Interviewer: A lone phenylalanine is the only aromatic residue in this site on SigE, a chaperone protein from Salmonella typhimurium.

The target sequence is: MESLLNRLYDALGLDAPEDEPLLIIDDGIQVYFNESDHTLEMCCPFMPLPDDILTLQHFLRLNYTSAVTIGADADNTALVALYRLPQTSTEEEALTGFELFISNVKQLKEHYA

The starting antibody Fv is: VH: QVQLVQSGAEVKKPGASVKVSCKASGYTFRYSYIHWVRQAPGQGLEWVGWIDAYDGETFYAQKFRGRVTMTRDTSISTAYMELSRLRSDDTAVYYCARENYYYPPGHRRMGPWGRGTLVTVSS VL: QAVLTQPPSVSGAPGQRVTISCTGSSSNIGAGQGVHWYQQLPGTAPKLLIYEDDQRPSGVPDRFSGSKSGTSASLAITGLQAEDEADYYCQSYDSSLKAWVFGGGTQLTVL

In silico complex, binder last:
Amino acid sequence: MESLLNRLYDALGLDAPEDEPLLIIDDGIQVYFNESDHTLEMCCPFMPLPDDILTLQHFLRLNYTSAVTIGADADNTALVALYRLPQTSTEEEALTGFELFISNVKQLKEHYA
Amino acid sequence: QVQLVQSGAEVKKPGASVKVSCKASGYTFRYSYIHWVRQAPGQGLEWVGWIDAYDGETFYAQKFRGRVTMTRDTSISTAYMELSRLRSDDTAVYYCARENYYYPPGHRRMGPWGRGTLVTVSS
Amino acid sequence: QAVLTQPPSVSGAPGQRVTISCTGSSSNIGAGQGVHWYQQLPGTAPKLLIYEDDQRPSGVPDRFSGSKSGTSASLAITGLQAEDEADYYCQSYDSSLKAWVFGGGTQLTVL
Repeated sequence: MESLLNRLYDALGLDAPEDEPLLIIDDGIQVYFNESDHTLEMCCPFMPLPDDILTLQHFLRLNYTSAVTIGADADNTALVALYRLPQTSTEEEALTGFELFISNVKQLKEHYA
Repeated sequence: QVQLVQSGAEVKKPGASVKVSCKASGYTFRYSYIHWVRQAPGQGLEWVGWIDAYDGETFYAQKFRGRVTMTRDTSISTAYMELSRLRSDDTAVYYCARENYYYPPGHRRMGPWGRGTLVTVSS
Repeated sequence: QAVLTQPPSVSGAPGQRVTISCTGSSSNIGAGQGVHWYQQLPGTAPKLLIYEDDQRPSGVPDRFSGSKSGTSASLAITGLQAEDEADYYCQSYDSSLKAWVFGGGTQLTVL
């Protein structure tokens, strides 16, 4: 069975994903995809990682209500938005999740970057 | 297999209108632009405009503004181009072509194309 | 008049190499806009041959290649074959016109 990422790409009418898959959404938004056995993950860095505690606490609290997860990248250089779907998701769920992710990233960049 | 299937050939008199259809399959139609390109006999390719399949926004080449209307019906994955007040120099093959909303770096392009619809305008 | 300039015709013998030029301006190719190439056999729709200057879609042989420099682009065909006899069009986006623009086409004859 094809992975969820391959099904998403097929639904968008794209050729198969390359290693380290990336799609361009507007000039400043790039969505990276990571797959595991159980999960498709969408990731977008949206601003430099703040170094003050009050700002970091704000983003931690924002996770309480946000539709996407806000975290730090592994190198502590950026705040990233994350969204994860089970590999068992339907094609429509992947399309809807991708659209939701893009919308939330645009909103985050508009408010904070 | 992304595919665009166009309506059949049309013969029209000057002053009439024509509406050409373009049915898409093999991908999610709403996440694309549909472009229209025409080619008069013995001539090159001429871009007419595009329609955004998601919200129906259009953009027309200046030469066609006021005479062309592009629409779509997302429930049947179909785009339409209507050209009014036809004249003999509108005789051409009219092609539709897809452009994706989203693309990997270095992959932005038109394609695939429909097979074309011949519109003949003669008195 | 076509916005992008191509020679009206080129010719070559089987097995040889030919090139087709495409000259634009600072508002299209010179602004860094991608150049796409199409092959059109008589009575058929254009087929995408090269996109974004030098990329080949799946199914296009590697004897077709593209390049871009400054305000110009070039399509090269090596190992010329009889079935390459067709019309070839370049395409780019023009920011001044806010429109996709095509070259006038080049008729390739295989002698």

How should we read its mutants?

Designer: Every structure and outcome here is a computed prediction, with no binding measurements behind it. H: and L: mark the antibody's heavy and light chains, and unprefixed residues belong to SigE. Numbering runs sequentially along each chain.

Interviewer: What does H:H107K + H:G111Y do in CDR-H3?

Designer: It far outperforms the start in silico and becomes the current lead. The start has no reliable placement on SigE, whereas this mutant settles with H:Lys107 just grazing Glu18. H:Tyr111 makes no lasting contact. Opposite charges may help, but such sparse contacts explain little, and neither substitution can take sole credit.

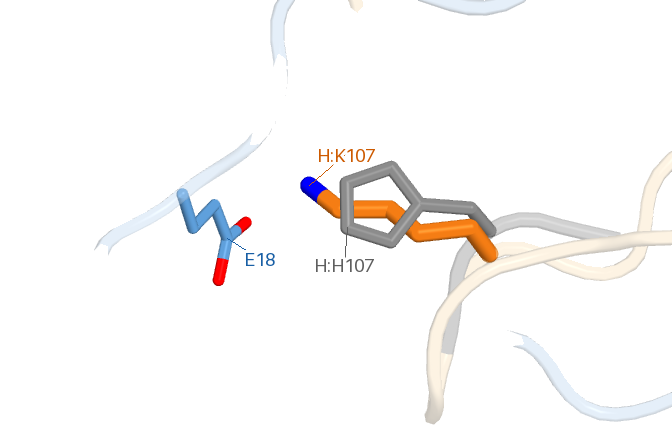
H:H107K beside Glu18, with the old side chain gray, the new one orange and the target blue. Here and below, any dashes link polar atoms that lie close in one sampled model; the text counts only contacts that most of the models share.

Interviewer: And H:R98K, at the base of that loop?

Designer: It is predicted to be harmless but no gain, so the current lead stays. Either side chain hydrogen-bonds to the Gly13 backbone. H:Tyr27 and H:Asn100 gain contacts around Gly13 and Leu14, while H:Tyr54 lets go of Glu99.

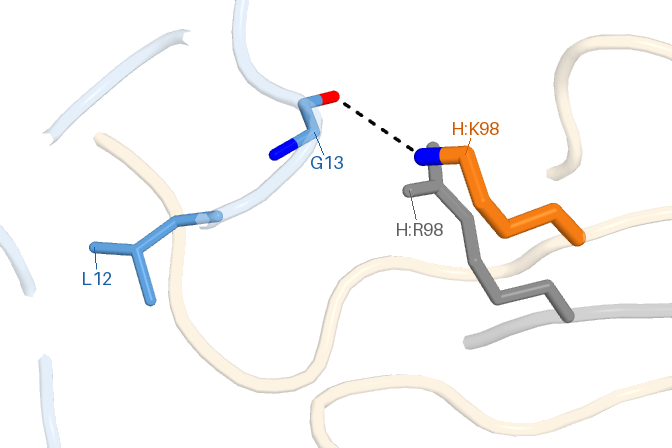
H:R98K with target Leu12 and Gly13.

Interviewer: How about H:P104A + L:S95D?

Designer: That pair badly underperforms the current lead in silico. H:Pro104 originally rests against Leu23, and L:Ser95 has no stable contact; the mutant cannot be placed reliably. Proline may stiffen CDR-H3 in a useful shape, though the light-chain change could also matter.

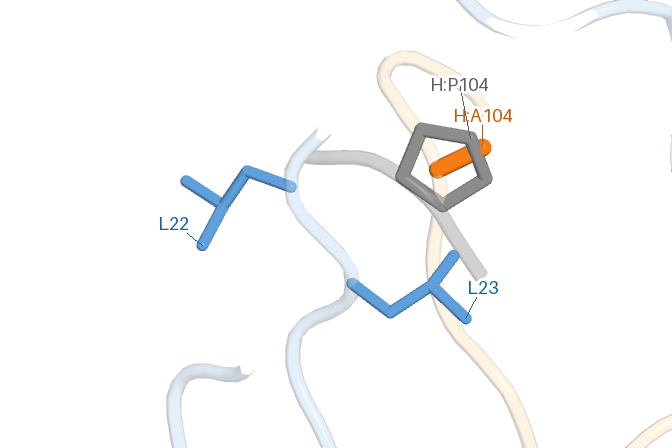
H:P104A with target Leu22 and Leu23.

Interviewer: What comes of H:Y31F + H:Y102V?

Designer: It ties in silico and is not kept. H:Tyr31, in CDR-H1, lies against Leu12, Leu95 and Glu99 and hydrogen-bonds to that glutamate; phenylalanine touches Leu12 and Phe98. H:Tyr102 sits among Leu12, Ile25, Phe98 and Ile102, while valine meets Leu23, Ile25 and Phe98. Both replacements suit a greasy surface, and new contacts nearby, including a hydrogen bond from H:Tyr101 to Asp26, may offset the losses.

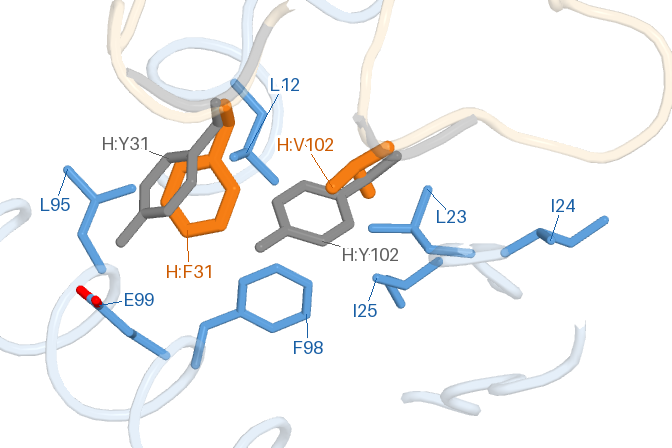
H:Y31F + H:Y102V with target Leu12, Leu23, Ile25, Leu95, Phe98 and Glu99.

Interviewer: What about H:Y103R?

Designer: It is predicted to be very harmful. H:Tyr103 pairs its backbone with that of Ile24, on a target strand, and also nestles against that residue. With arginine, no dependable complex emerges. Arginine could make the same backbone bond, so I suspect its flexible, charged side chain suits this hydrophobic strand poorly.

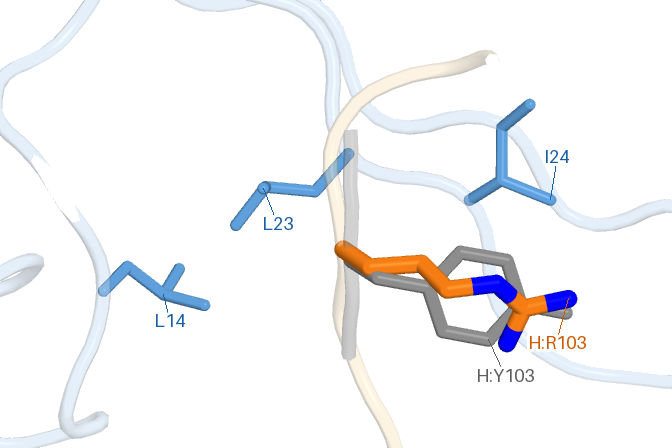
H:Y103R with target Leu14, Leu23 and Ile24.

Interviewer: How does H:R30T + L:K98N fare?

Designer: It underperforms in silico. H:Arg30 brushes Glu99 and threonine does not, while neither light-chain residue holds a contact. H:Tyr54 also loses Glu99 and H:Tyr102 loses Ile102, although H:Lys107 gains a salt bridge to Glu18. Removing positive charge near Glu99 may be the cost, but the substitutions are not separated.

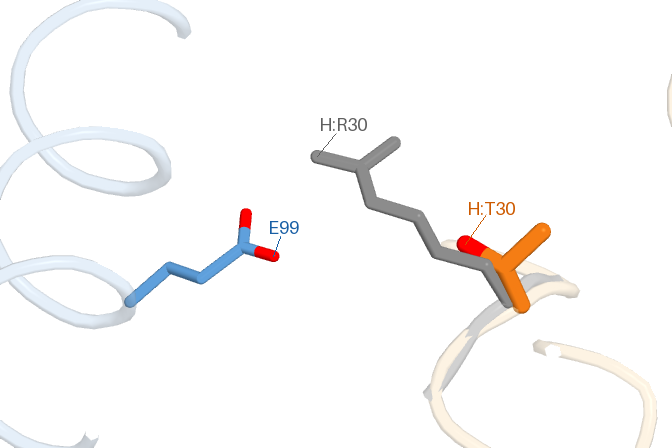
H:R30T with target Glu99.

Interviewer: And H:Y31R alone?

Designer: The prediction is that it is severely harmful. Tyrosine's contacts with Leu12, Leu95 and Glu99 give way to an uncertain placement. Arginine might seem a natural partner for glutamate, but covering the leucines with a ring probably matters more.

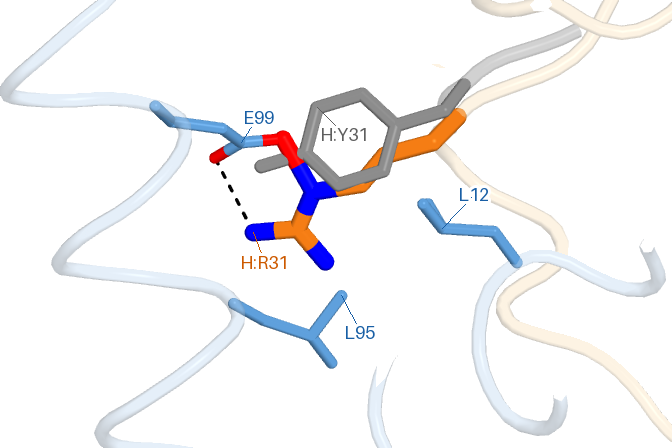
H:Y31R with target Leu12, Leu95 and Glu99.

Interviewer: What happens with H:Y31F + H:Y54K?

Designer: In silico it underperforms by a wide margin, with no trustworthy arrangement on SigE. In the current lead, both tyrosines touch and hydrogen-bond to Glu99. Since H:Phe31 is tolerated in another pairing, suspicion falls on the CDR-H2 lysine, or on the combination.

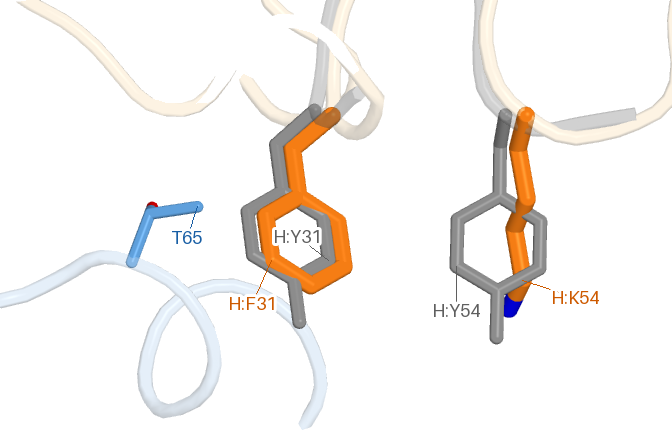
H:Y31F + H:Y54K with target Thr65, the old binder laid onto the new pose.

Interviewer: And H:Y102V + H:P104R?

Designer: This is predicted to be highly harmful too. The original residues cover the hydrophobic patch around Phe98 and Leu23, and the mutant finds no convincing position. H:Val102 is tolerated earlier, so exchanging rigid proline for a charge beside Leu23 is the likelier problem.

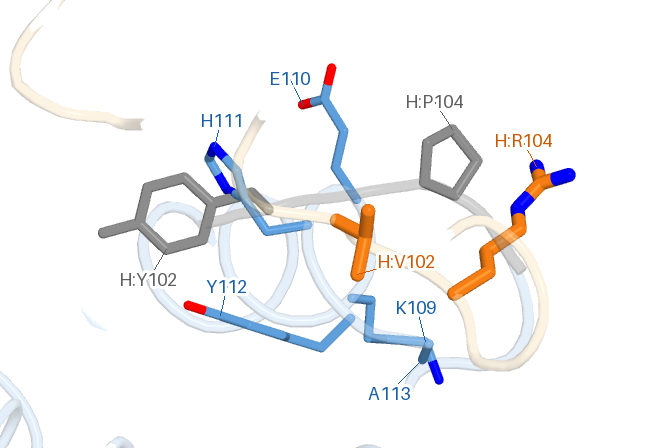
H:Y102V + H:P104R with target Lys109 through Ala113, the old binder laid onto the new pose.

Interviewer: What does H:T28V do in CDR-H1?

Designer: It is predicted to be slightly helpful and joins the current lead. Threonine's extra hydrogen bond to the Ala11 backbone disappears, but the bond between the backbones survives. Valine leans on Ala11 and Leu95, and H:Tyr27 picks up Gly13. A similarly shaped, nonpolar side chain seems a little better suited to these helical residues.

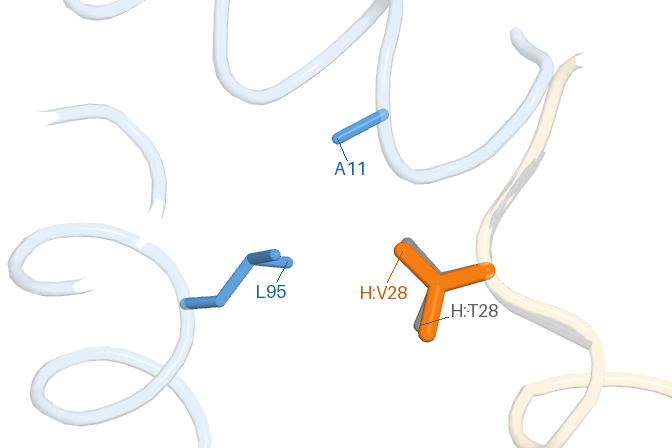
H:T28V with target Ala11 and Leu95.

Interviewer: How about H:Y27V + H:Y103W?

Designer: It outperforms the current lead in silico, and both substitutions carry forward. H:Val27 reaches Leu12 as well as the Gly13 that tyrosine touches. H:Trp103 keeps the backbone bond to Ile24 but loses the packing there. Meanwhile H:Arg98 shifts its hydrogen bond from the backbone of Gly13 to that of Leu12, H:Asn100 meets Leu14, and H:Lys107 forms a salt bridge with Glu18. The smaller valine may let this stretch sit closer, though the pair alone cannot assign credit.

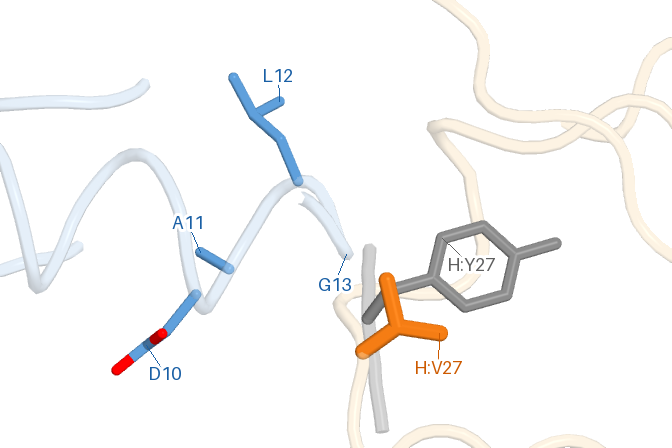
H:Y27V with target Asp10, Ala11, Leu12 and Gly13.

Interviewer: What about the reversal, H:W103Y?

Designer: It is predicted to be harmless, with no advantage, so tryptophan stays. Tyrosine keeps the backbone bond and regains its packing against Ile24. Either ring serves, which points to H:Val27 as the source of the preceding gain.

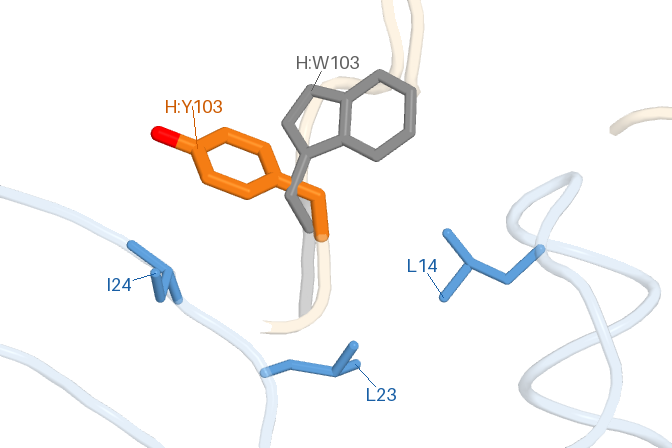
H:W103Y with target Leu14, Leu23 and Ile24.

Interviewer: And H:Y102V + H:P104V?

Designer: That mutant greatly underperforms in silico. No clear docking replaces the old contacts around Leu23 and Phe98. Valine is nonpolar, so charge alone cannot explain the trouble with replacing H:Pro104. A need for proline's constrained backbone would fit alanine, arginine and valine alike, although each comes with another substitution.

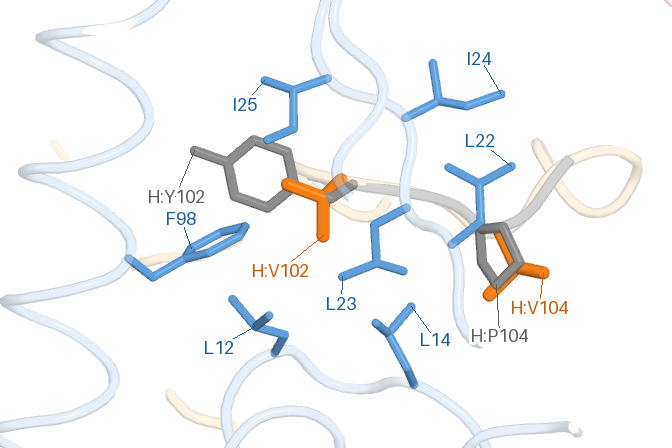
H:Y102V + H:P104V with target Leu12, Leu14, Leu22 through Ile25, and Phe98.

Interviewer: What follows from H:Y31F + H:R109K?

Designer: Together they are predicted to be harmful. H:Phe31 still covers Leu12, Leu95 and Glu99, without the hydrogen bond. H:Arg109 forms a salt bridge with Asp15, whereas lysine has no persistent partner. The bridge from H:Lys107 to Glu18 also goes, though H:Val2 gains Gly13. Arginine's reach and broad charged tip may matter here.

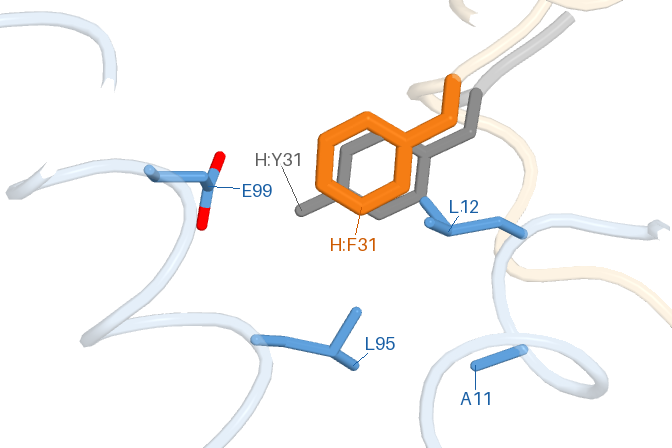
H:Y31F with target Ala11, Leu12, Leu95 and Glu99.

Interviewer: How does H:Y102W + H:R109N compare?

Designer: It underperforms drastically in silico, leaving the antibody's position unresolved. Tryptophan may crowd the space tyrosine occupies between Leu12, Ile25, Phe98 and Ile102, and neutral asparagine cannot form the Asp15 salt bridge. Either or both could be responsible.

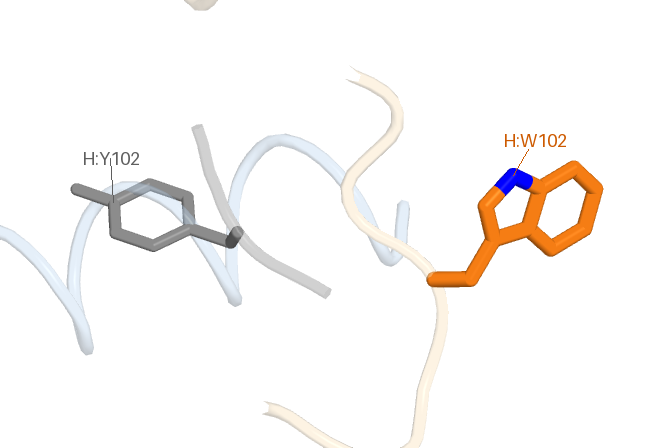
H:Y102W, the old binder laid onto the new pose, with no target residue near enough to draw.

Interviewer: And H:Y31F by itself?

Designer: Alone it is predicted to be harmless, and the current lead is unchanged. The ring retains Leu12, Leu95 and Glu99, though its hydrogen bond is gone and H:Tyr54 no longer presses against Glu99. The hydroxyl looks dispensable, which implicates H:R109K in the earlier decline.

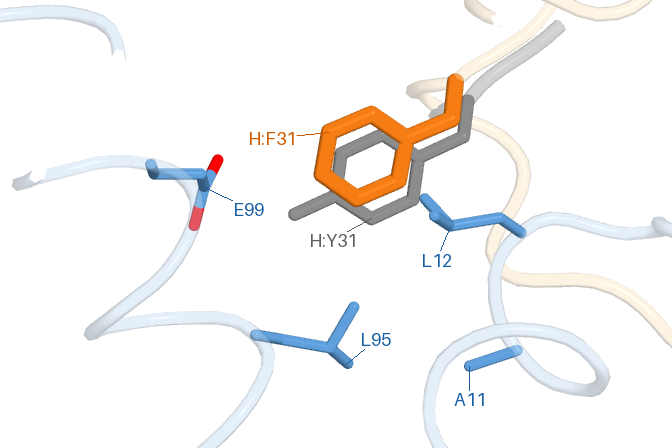
H:Y31F with target Ala11, Leu12, Leu95 and Glu99.

Interviewer: What about H:Y54K + H:Y102V?

Designer: It is predicted to be strongly harmful. H:Lys54 only skims Glu99, losing tyrosine's packing and hydrogen bond. H:Val102 keeps Leu12, Ile25 and Phe98 but misses Ile102. H:Val28 moves from Ala11 to Leu12, which H:Val27 loses, and H:Tyr33 engages Asp26. Both mutants carrying H:Lys54 fare very poorly, making it suspect. Yet H:R98K sheds the same Glu99 contacts harmlessly, so their loss is an incomplete explanation.

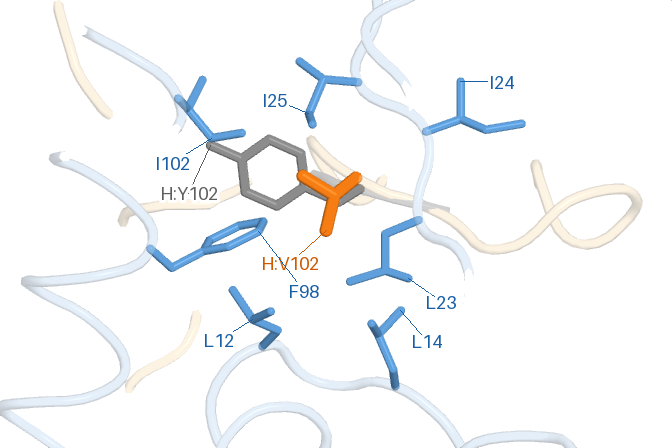
H:Y102V with target Leu12, Leu23, Ile25, Phe98 and Ile102.

Interviewer: Which design is best overall?

Designer: The one carrying H:Y27V + H:T28V + H:Y103W + H:H107K + H:G111Y. It far outperforms the start in silico, with moderate confidence in its predicted interface.

Its sequence is: VH: QVQLVQSGAEVKKPGASVKVSCKASGVVFRYSYIHWVRQAPGQGLEWVGWIDAYDGETFYAQKFRGRVTMTRDTSISTAYMELSRLRSDDTAVYYCARENYYWPPGKRRMYPWGRGTLVTVSS VL: QAVLTQPPSVSGAPGQRVTISCTGSSSNIGAGQGVHWYQQLPGTAPKLLIYEDDQRPSGVPDRFSGSKSGTSASLAITGLQAEDEADYYCQSYDSSLKAWVFGGGTQLTVL

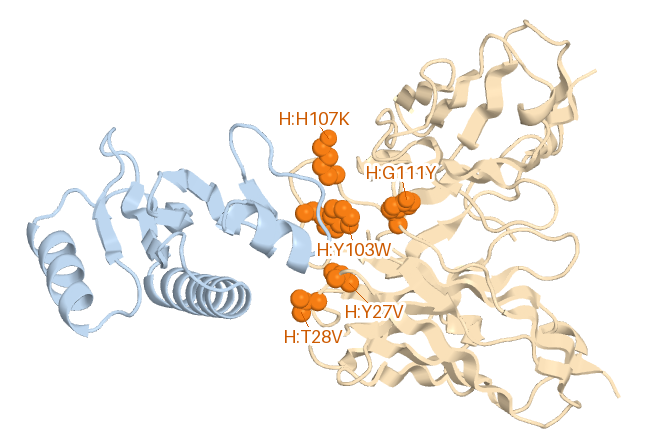
The final complex, with SigE pale blue, the antibody pale orange and side chains that differ from the start as orange spheres.

Interviewer: So what does this target want from a binder?

Designer: The predictions favor heavy-chain loops that cover its hydrophobic center and meet the acidic residues around it. In CDR-H1, that means compact, nonpolar H:Val27 and H:Val28 along Ala11 to Gly13, and H:Tyr31 or H:Phe31 over Leu12 and Leu95.

In CDR-H3, they favor H:Tyr102 against Phe98, with valine tolerated in one setting. H:Trp103 or H:Tyr103 pairs with the Ile24 backbone, while H:Pro104 and H:Pro105 lie along the same strand. Around the edge, H:Arg109 meets Asp15, H:Lys107 meets Glu18, and H:Arg30 and H:Tyr54 share Glu99.

The clearest thing to avoid is arginine in place of the rings at H:31 or H:103. Paired substitutions also argue against replacing H:Arg109 and, less directly, against losing H:Pro104 or H:Arg30, introducing H:Lys54, or enlarging H:Tyr102. Positive charge appears useful where it reaches an acidic partner without displacing a ring that packs against the target.